User: The target is a HEPN domain-containing protein.

Target sequence: MTRDKDCSEEPKCEFPKRVYTHDEVHKARELIEGGYRHKLRVFGSREFTKKILEALSLLKESGYYDFLRTYIREIREINGLSQLRECDSAIWANIYAVQNAVDAACFFVQKAWQMKNYIEGKMYYGHEGETFAAKKVMEFLKDLEEKSSSIKIKEECRERIRLRKENVFL

Starting minibinder: MKYYFEIDEDEDEEDVEEKLKSVLKAIKQAKSGDEVVIEVENPDGINPLLKIMELLDENGIDFEKFSVEILLDDDGAIIFLRFKK

A model of the two together, with the target as the first chain:
């Protein structure tokens, strides 16, 4: 009988309910390095959850779904400003932020990178943090454009890549 | 009172549509404070989830008042649709 495979295996242990104290962040980092994946919870209205599922389909197609599930535990609808809740490993989003599937997917990739930087003790907010995340979203758009089987999605990716490179704000 | 319905991924569309008509009837019969819950188990991937939502729409079920909770992992998904009268 093997006792070395019982409940003491650390990768199966609970992810911290909050990721705030130094000990909680350290535990989260260890679990993630061990291969932890969240059971992703999506909560909201029917319209919201439908939009989230469409965006998640794009993340699967581009190879970013497991990255999202590594850092994000929950995507929840709110009536307010869309934001990352680092302590909860959660994305709070309003219905407007997720109307377009490519834009929603970009938002989730951005917040997952910011969560990763938070856990690793790196700059994740302010100008520097947002500049880094924007670069990672550009990488995502290129990957989605390449891997998508949809001409419409490829075109949407190209337009967003063009606008971001030109730094055009409408 | 709590009206509870289960939909499995293996059910054919005719059986699902019959259950959804019962859901609609329960919504119409529900009194203030009653709850209608639909549990959908183990759709294989994200696209089957979208299909189930389409079937609900086609059967005239208005979900603006439903809260939706979806739990997604490597093995599949569970959806809870909750309407409180």

Expert: All structures and effects here come from comparing predicted complexes, so they are computed rather than measured.

User: What does the binder edit S67T do in the first round?

Expert: Ser67, on strand 3, only grazes the target's Gly44. The edit is computed to be favorable and enters the template, the best design so far. Thr67 makes the same faint contact, so the gain may instead reflect threonine's preference for strands.

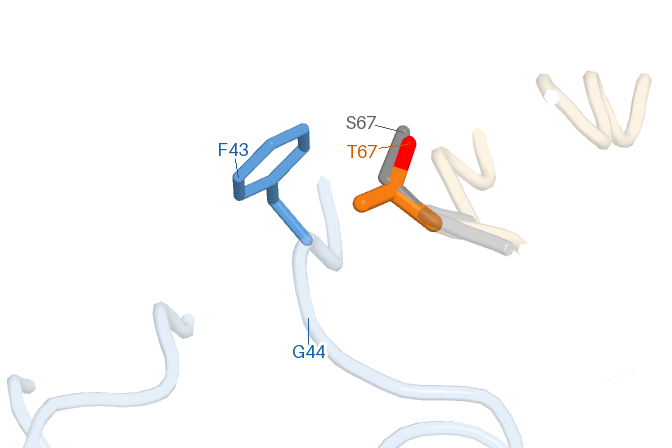
S67T beside target Phe43 and Gly44, with the old side chain gray, the new one orange and target residues blue. Dashes in these pictures mark polar contacts in a single prediction; the text counts only contacts that most of the models share.

User: What about D73Y?

Expert: Asp73, further along that strand, brushes the target's Lys39, Tyr65 and Arg69. Predicted binding is essentially unchanged, and the template keeps aspartate. Tyr73 rests against Lys39 and binder Met53 meets target Lys50, but these contacts apparently bring no net benefit.

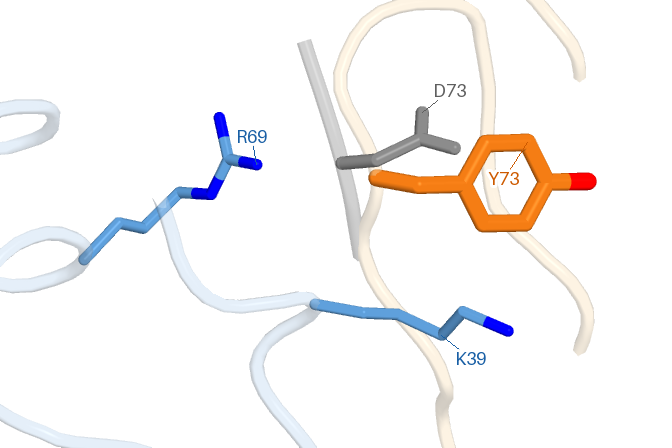
D73Y with target Lys39 and Arg69.

User: And L50M, F63L and L71I together?

Expert: Leu50 in helix 2 touches target Leu53 and Glu54, the loop residue Phe63 meets target Arg46, and Leu71 in strand 3 lies against target Lys39 and Arg41. The combination is predicted to be neutral and is dropped. Leu63 and Ile71 keep the same partners, while Met50 has no consistent contact.

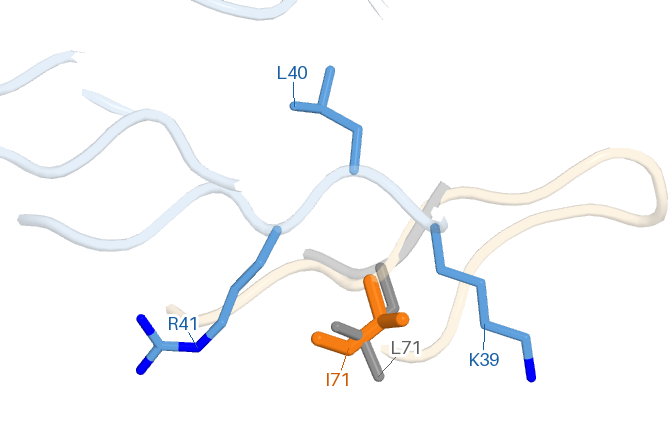
L71I with target Lys39, Leu40 and Arg41.

User: How does E69Q fare?

Expert: Glu69, on strand 3, lies against target Arg41 and Phe43 and forms a salt bridge with the arginine. Computed binding goes down sharply, with no reliable placement of the binder, so the edit is discarded. Glutamine may give up the charge pairing while offering little nonpolar contact in return.

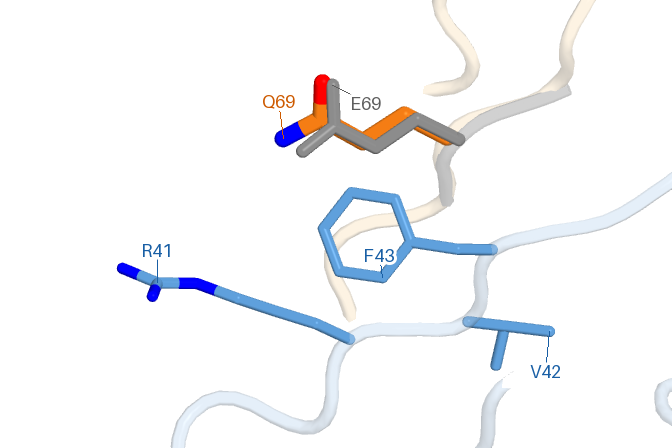
E69Q with target Arg41, Val42 and Phe43.

User: What happens with L49Y?

Expert: Leu49, in helix 2, touches the target's Leu53. Predicted binding stays about level, and leucine remains. Tyr49 preserves that contact and adds a hydrogen bond to target Thr49, which perhaps only repays the cost of taking its hydroxyl out of water.

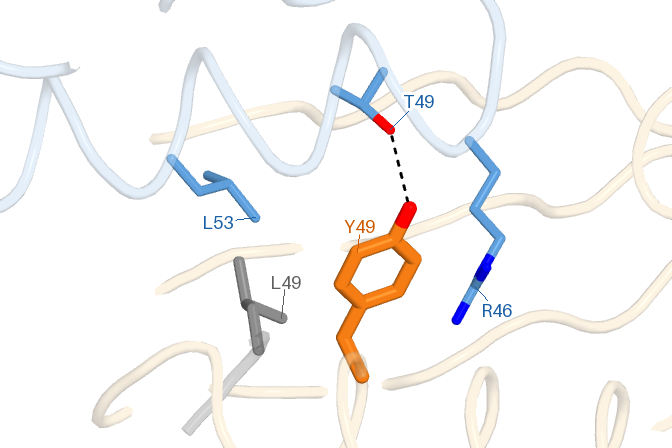
L49Y with target Arg46, Thr49 and Leu53, the old binder superimposed on the new pose.

User: What do F63M, L71K and D73K do?

Expert: Phe63 contacts target Arg46, Leu71 rests on target Lys39 and Arg41, and Asp73 skims target Lys39, Tyr65 and Arg69. This variant underperforms badly in silico and is set aside. Its pose is uncertain. Two new lysines facing a positive patch would plausibly be repelled, though the round does not separate the three edits.

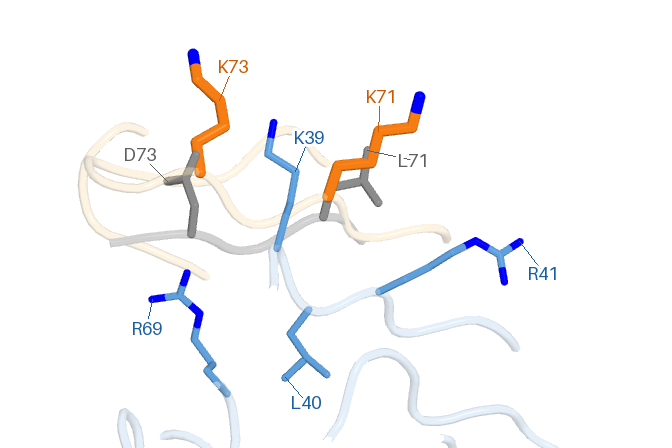
L71K and D73K overlaid on the template's pose, with target Lys39, Leu40, Arg41 and Arg69.

User: How about E69Y, D73L and D74F?

Expert: Glu69 pairs with target Arg41 and touches Phe43, and Asp73 has the same light contacts. Asp74, in the following loop, forms salt bridges with target Arg37 and Arg69, though it sits near target Asp66. The set is predicted to be strongly deleterious, yields no dependable pose and is not kept. Removing three acids probably spoils the charge match with this basic surface.

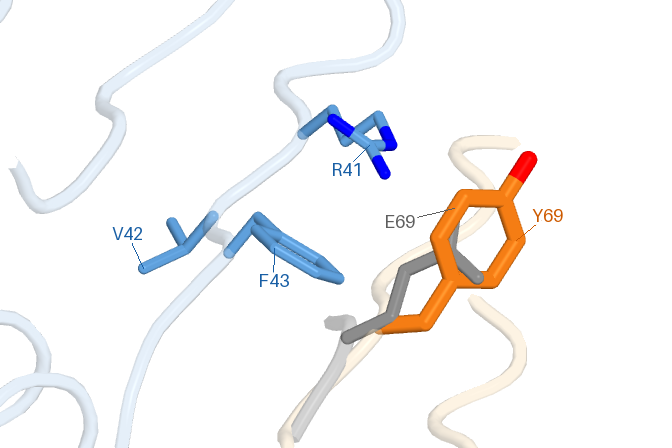
E69Y overlaid on the template's pose, with target Arg41, Val42 and Phe43.

User: What does L72S do alone?

Expert: Leu72, on strand 3, nestles against target Leu40, and their backbones share a hydrogen bond. Predicted binding is greatly reduced, and leucine stays. No clear complex emerges. Serine could still make the backbone bond, which suggests that the nonpolar side chain is what secures this end of the strand.

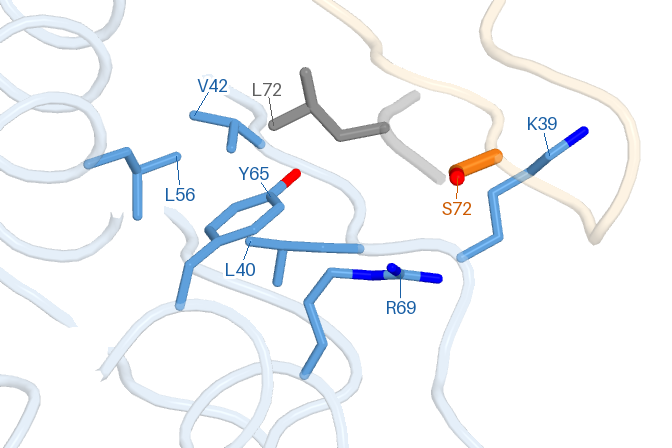
L72S overlaid on the template's pose, with target Leu40, Val42, Leu56 and Tyr65.

User: And M53K, E54Q and L72R?

Expert: In helix 2, Met53 contacts target Arg46 and Glu54 just reaches target Lys50, while Leu72 on the strand holds target Leu40. The trio is computed to be highly unfavorable and is rejected, with no trustworthy pose. All three edits make the binder more positive near basic target residues, although losing Leu72 might be enough by itself.

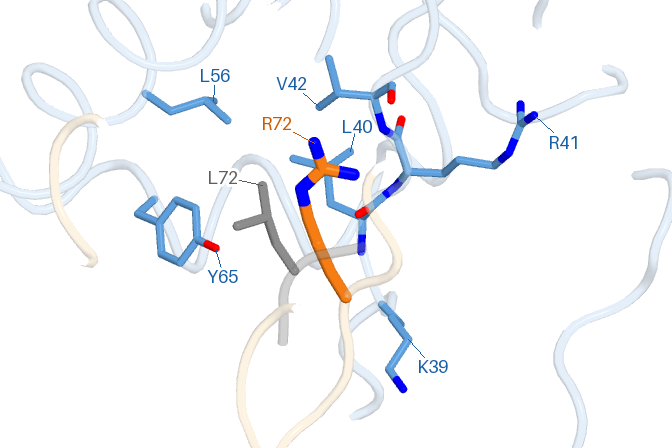
L72R overlaid on the template's pose, with target Leu40, Arg41, Val42, Leu56 and Tyr65.

User: What comes of L72K with D74E?

Expert: Leu72 sits against target Leu40, and Asp74 pairs with target Arg37 and Arg69. Computed binding falls steeply, leaving the template as it is. The binder cannot be placed with confidence. Since D74E preserves the charge, the lost leucine is the likelier cause, in line with L72S.

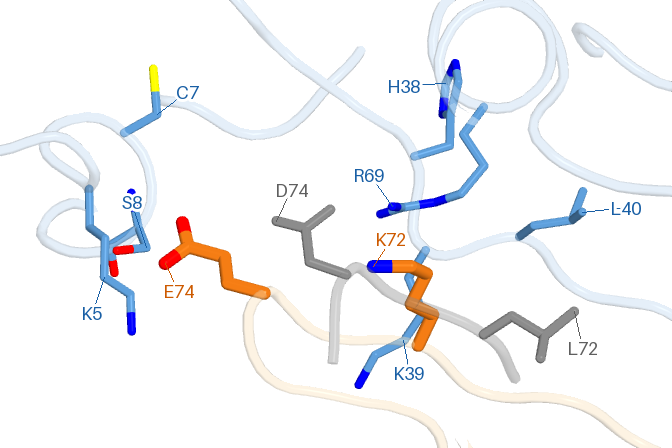
L72K and D74E overlaid on the template's pose, with target residues including His38, Lys39, Leu40 and Arg69.

User: What about F63L with V68I?

Expert: Phe63 leans on target Arg46. Val68, in strand 3, touches target Arg46 and Thr49 and makes a backbone hydrogen bond to Gly44. The pair outperforms the template in silico, and both edits are carried forward. The new residues keep those contacts, and binder Asp73 gains a backbone hydrogen bond with target Tyr65. Isoleucine may fill the space better while still suiting a strand, but neither edit is tested alone.

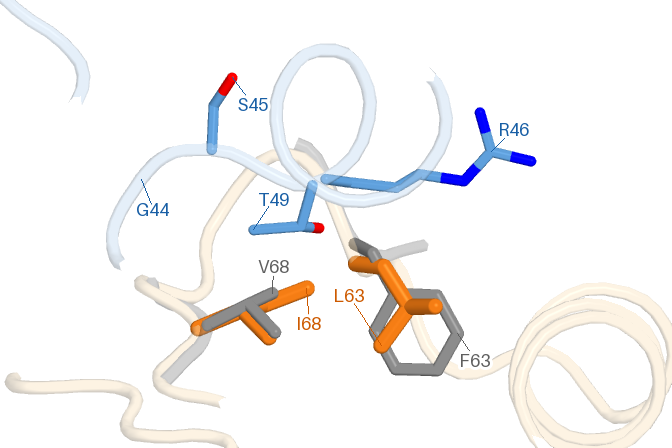
V68I and F63L with target Gly44, Ser45, Arg46 and Thr49.

User: How does D57E compare?

Expert: Asp57, in helix 2, forms a salt bridge with target Arg46. Predicted binding is improved, so Glu57 joins the template. It makes the same bridge, and its extra methylene may let the charges meet with less strain.

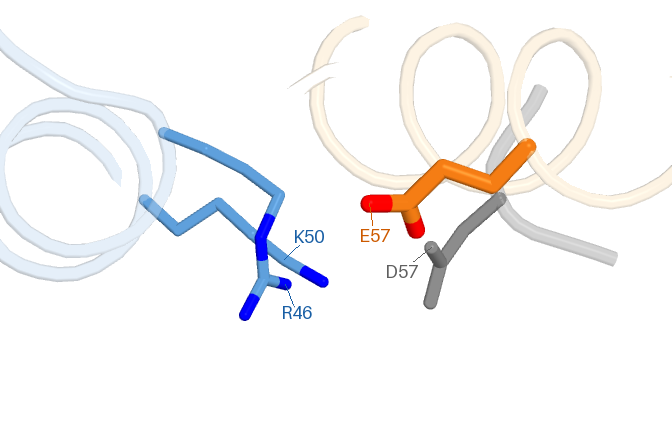
D57E with target Arg46 and Lys50.

User: What do L50M, E69L and F83L give?

Expert: Leu50 now touches target Lys50 and Leu53, Glu69 pairs with target Arg41, and Phe83 in strand 4 has no stable target contact. Computed binding goes up, and the template takes all three. Met50 touches target Leu53, Leu69 lies across target Arg41 and Phe43, and Leu83 stays out of contact. Binder Pro43 and Asp44 also gain backbone hydrogen bonds with target Lys60, and Asp44 adds a salt bridge to it.

Unlike glutamine, leucine at 69 may make up for the lost charge pair through nonpolar packing. The credit cannot be assigned to one edit, however.

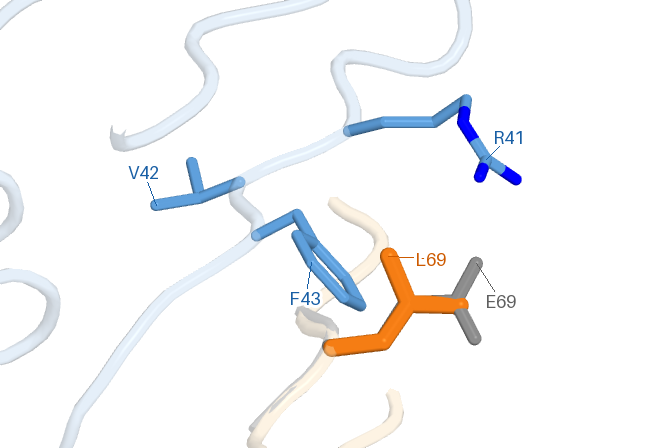
E69L with target Arg41, Val42 and Phe43.

User: And E57K?

Expert: Glu57 at this stage bridges to both Arg46 and Lys50 of the target. The edit is computed to be unfavorable, so glutamate stays. Lys57 puts a positive charge beside Arg46, probably turning attraction into repulsion, and binder Met53 loses its contact with target Lys50.

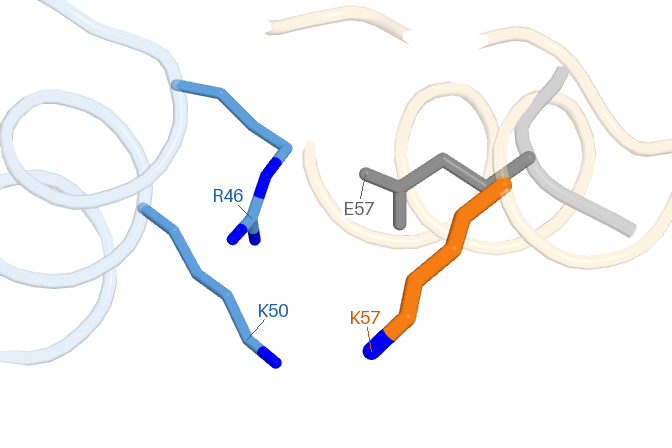
E57K with target Arg46 and Lys50.

User: What is the effect of I46Y?

Expert: Ile46, in helix 2, fits among the target's Leu53, Leu56, Ser57, Lys60 and Tyr65. Predicted binding is reduced, and isoleucine is retained. Tyr46 keeps most of that packing and hydrogen bonds to Tyr65, but binder Pro43 and Asp44 lose their links to Lys60. The larger ring may push that loop away.

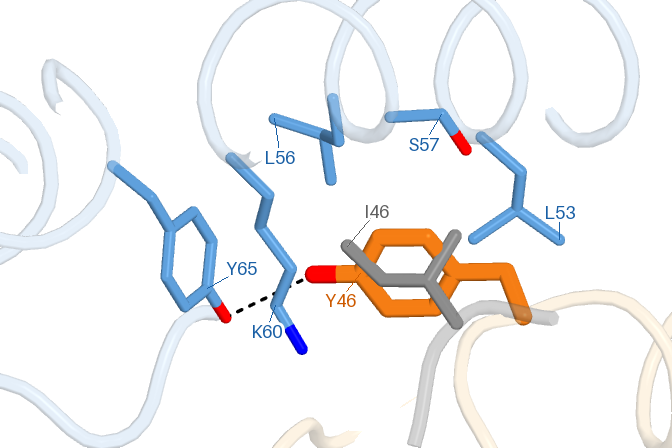
I46Y with target Leu53, Leu56, Ser57, Lys60 and Tyr65.

User: How does D73E do?

Expert: In this template, Asp73 has a salt bridge to target Lys39. The edit is predicted to be neutral and is not adopted. Glu73 only brushes that lysine and several contacts elsewhere shift or disappear, suggesting that this bridge contributes little.

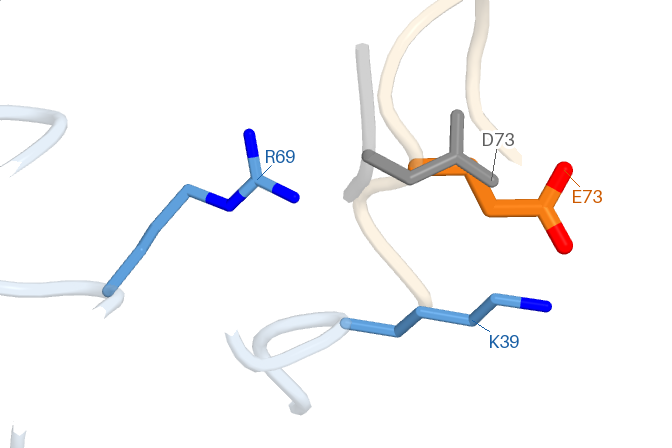
D73E with target Lys39 and Arg69.

User: What about I46L, E57K and L72Y?

Expert: Ile46 occupies the patch around target Leu53 and Leu56, Glu57 pairs with target Arg46 and Lys50, and Leu72 holds target Leu40. The variant underperforms by a wide margin in silico and is discarded, with no reliable pose. E57K is already unfavorable alone, and reshaping two nonpolar contacts may compound it.

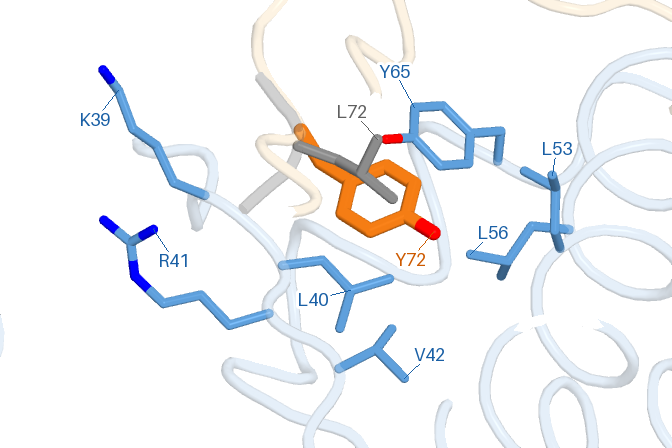
L72Y with target Leu40, Val42, Leu53, Leu56 and Tyr65.

User: Which design is best overall, and what does this target want?

Expert: The best carries L50M, D57E, F63L, S67T, V68I, E69L and F83L, and its predicted binding is greatly improved over the start.

Final sequence: MKYYFEIDEDEDEEDVEEKLKSVLKAIKQAKSGDEVVIEVENPDGINPLMKIMELLEENGIDLEKFTILILLDDDGAIIFLRLKK

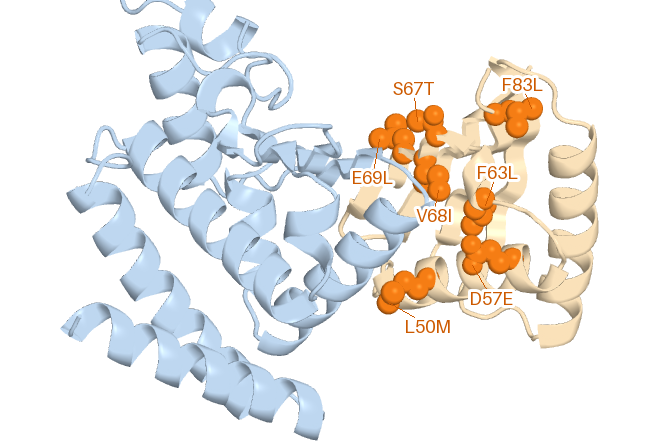
The final complex, with the target pale blue, the binder pale orange and side chains that differ from the start as orange spheres.

The predictions favor a binder strand whose Ile68, Ile70 and Leu72 pair through their backbones with target Gly44, Val42 and Leu40. Leucine at 72 looks especially important, as every variant replacing it fares far worse. Binder position 69 appears to need either an acid for target Arg41 or a leucine that also covers Phe43, and threonine is preferred to serine at 67.

On helix 2, they favor nonpolar side chains around target Leu53, with isoleucine over tyrosine at binder position 46. Acids suit the surrounding basic residues: binder Glu57 faces target Arg46 and Lys50, Asp44 faces target Lys60, and Asp74 faces target Arg69. The predictions argue against positive charges opposite these basic patches, glutamine at 69 and polar replacements at 72, while tyrosine at 49 or 73 brings no computed gain.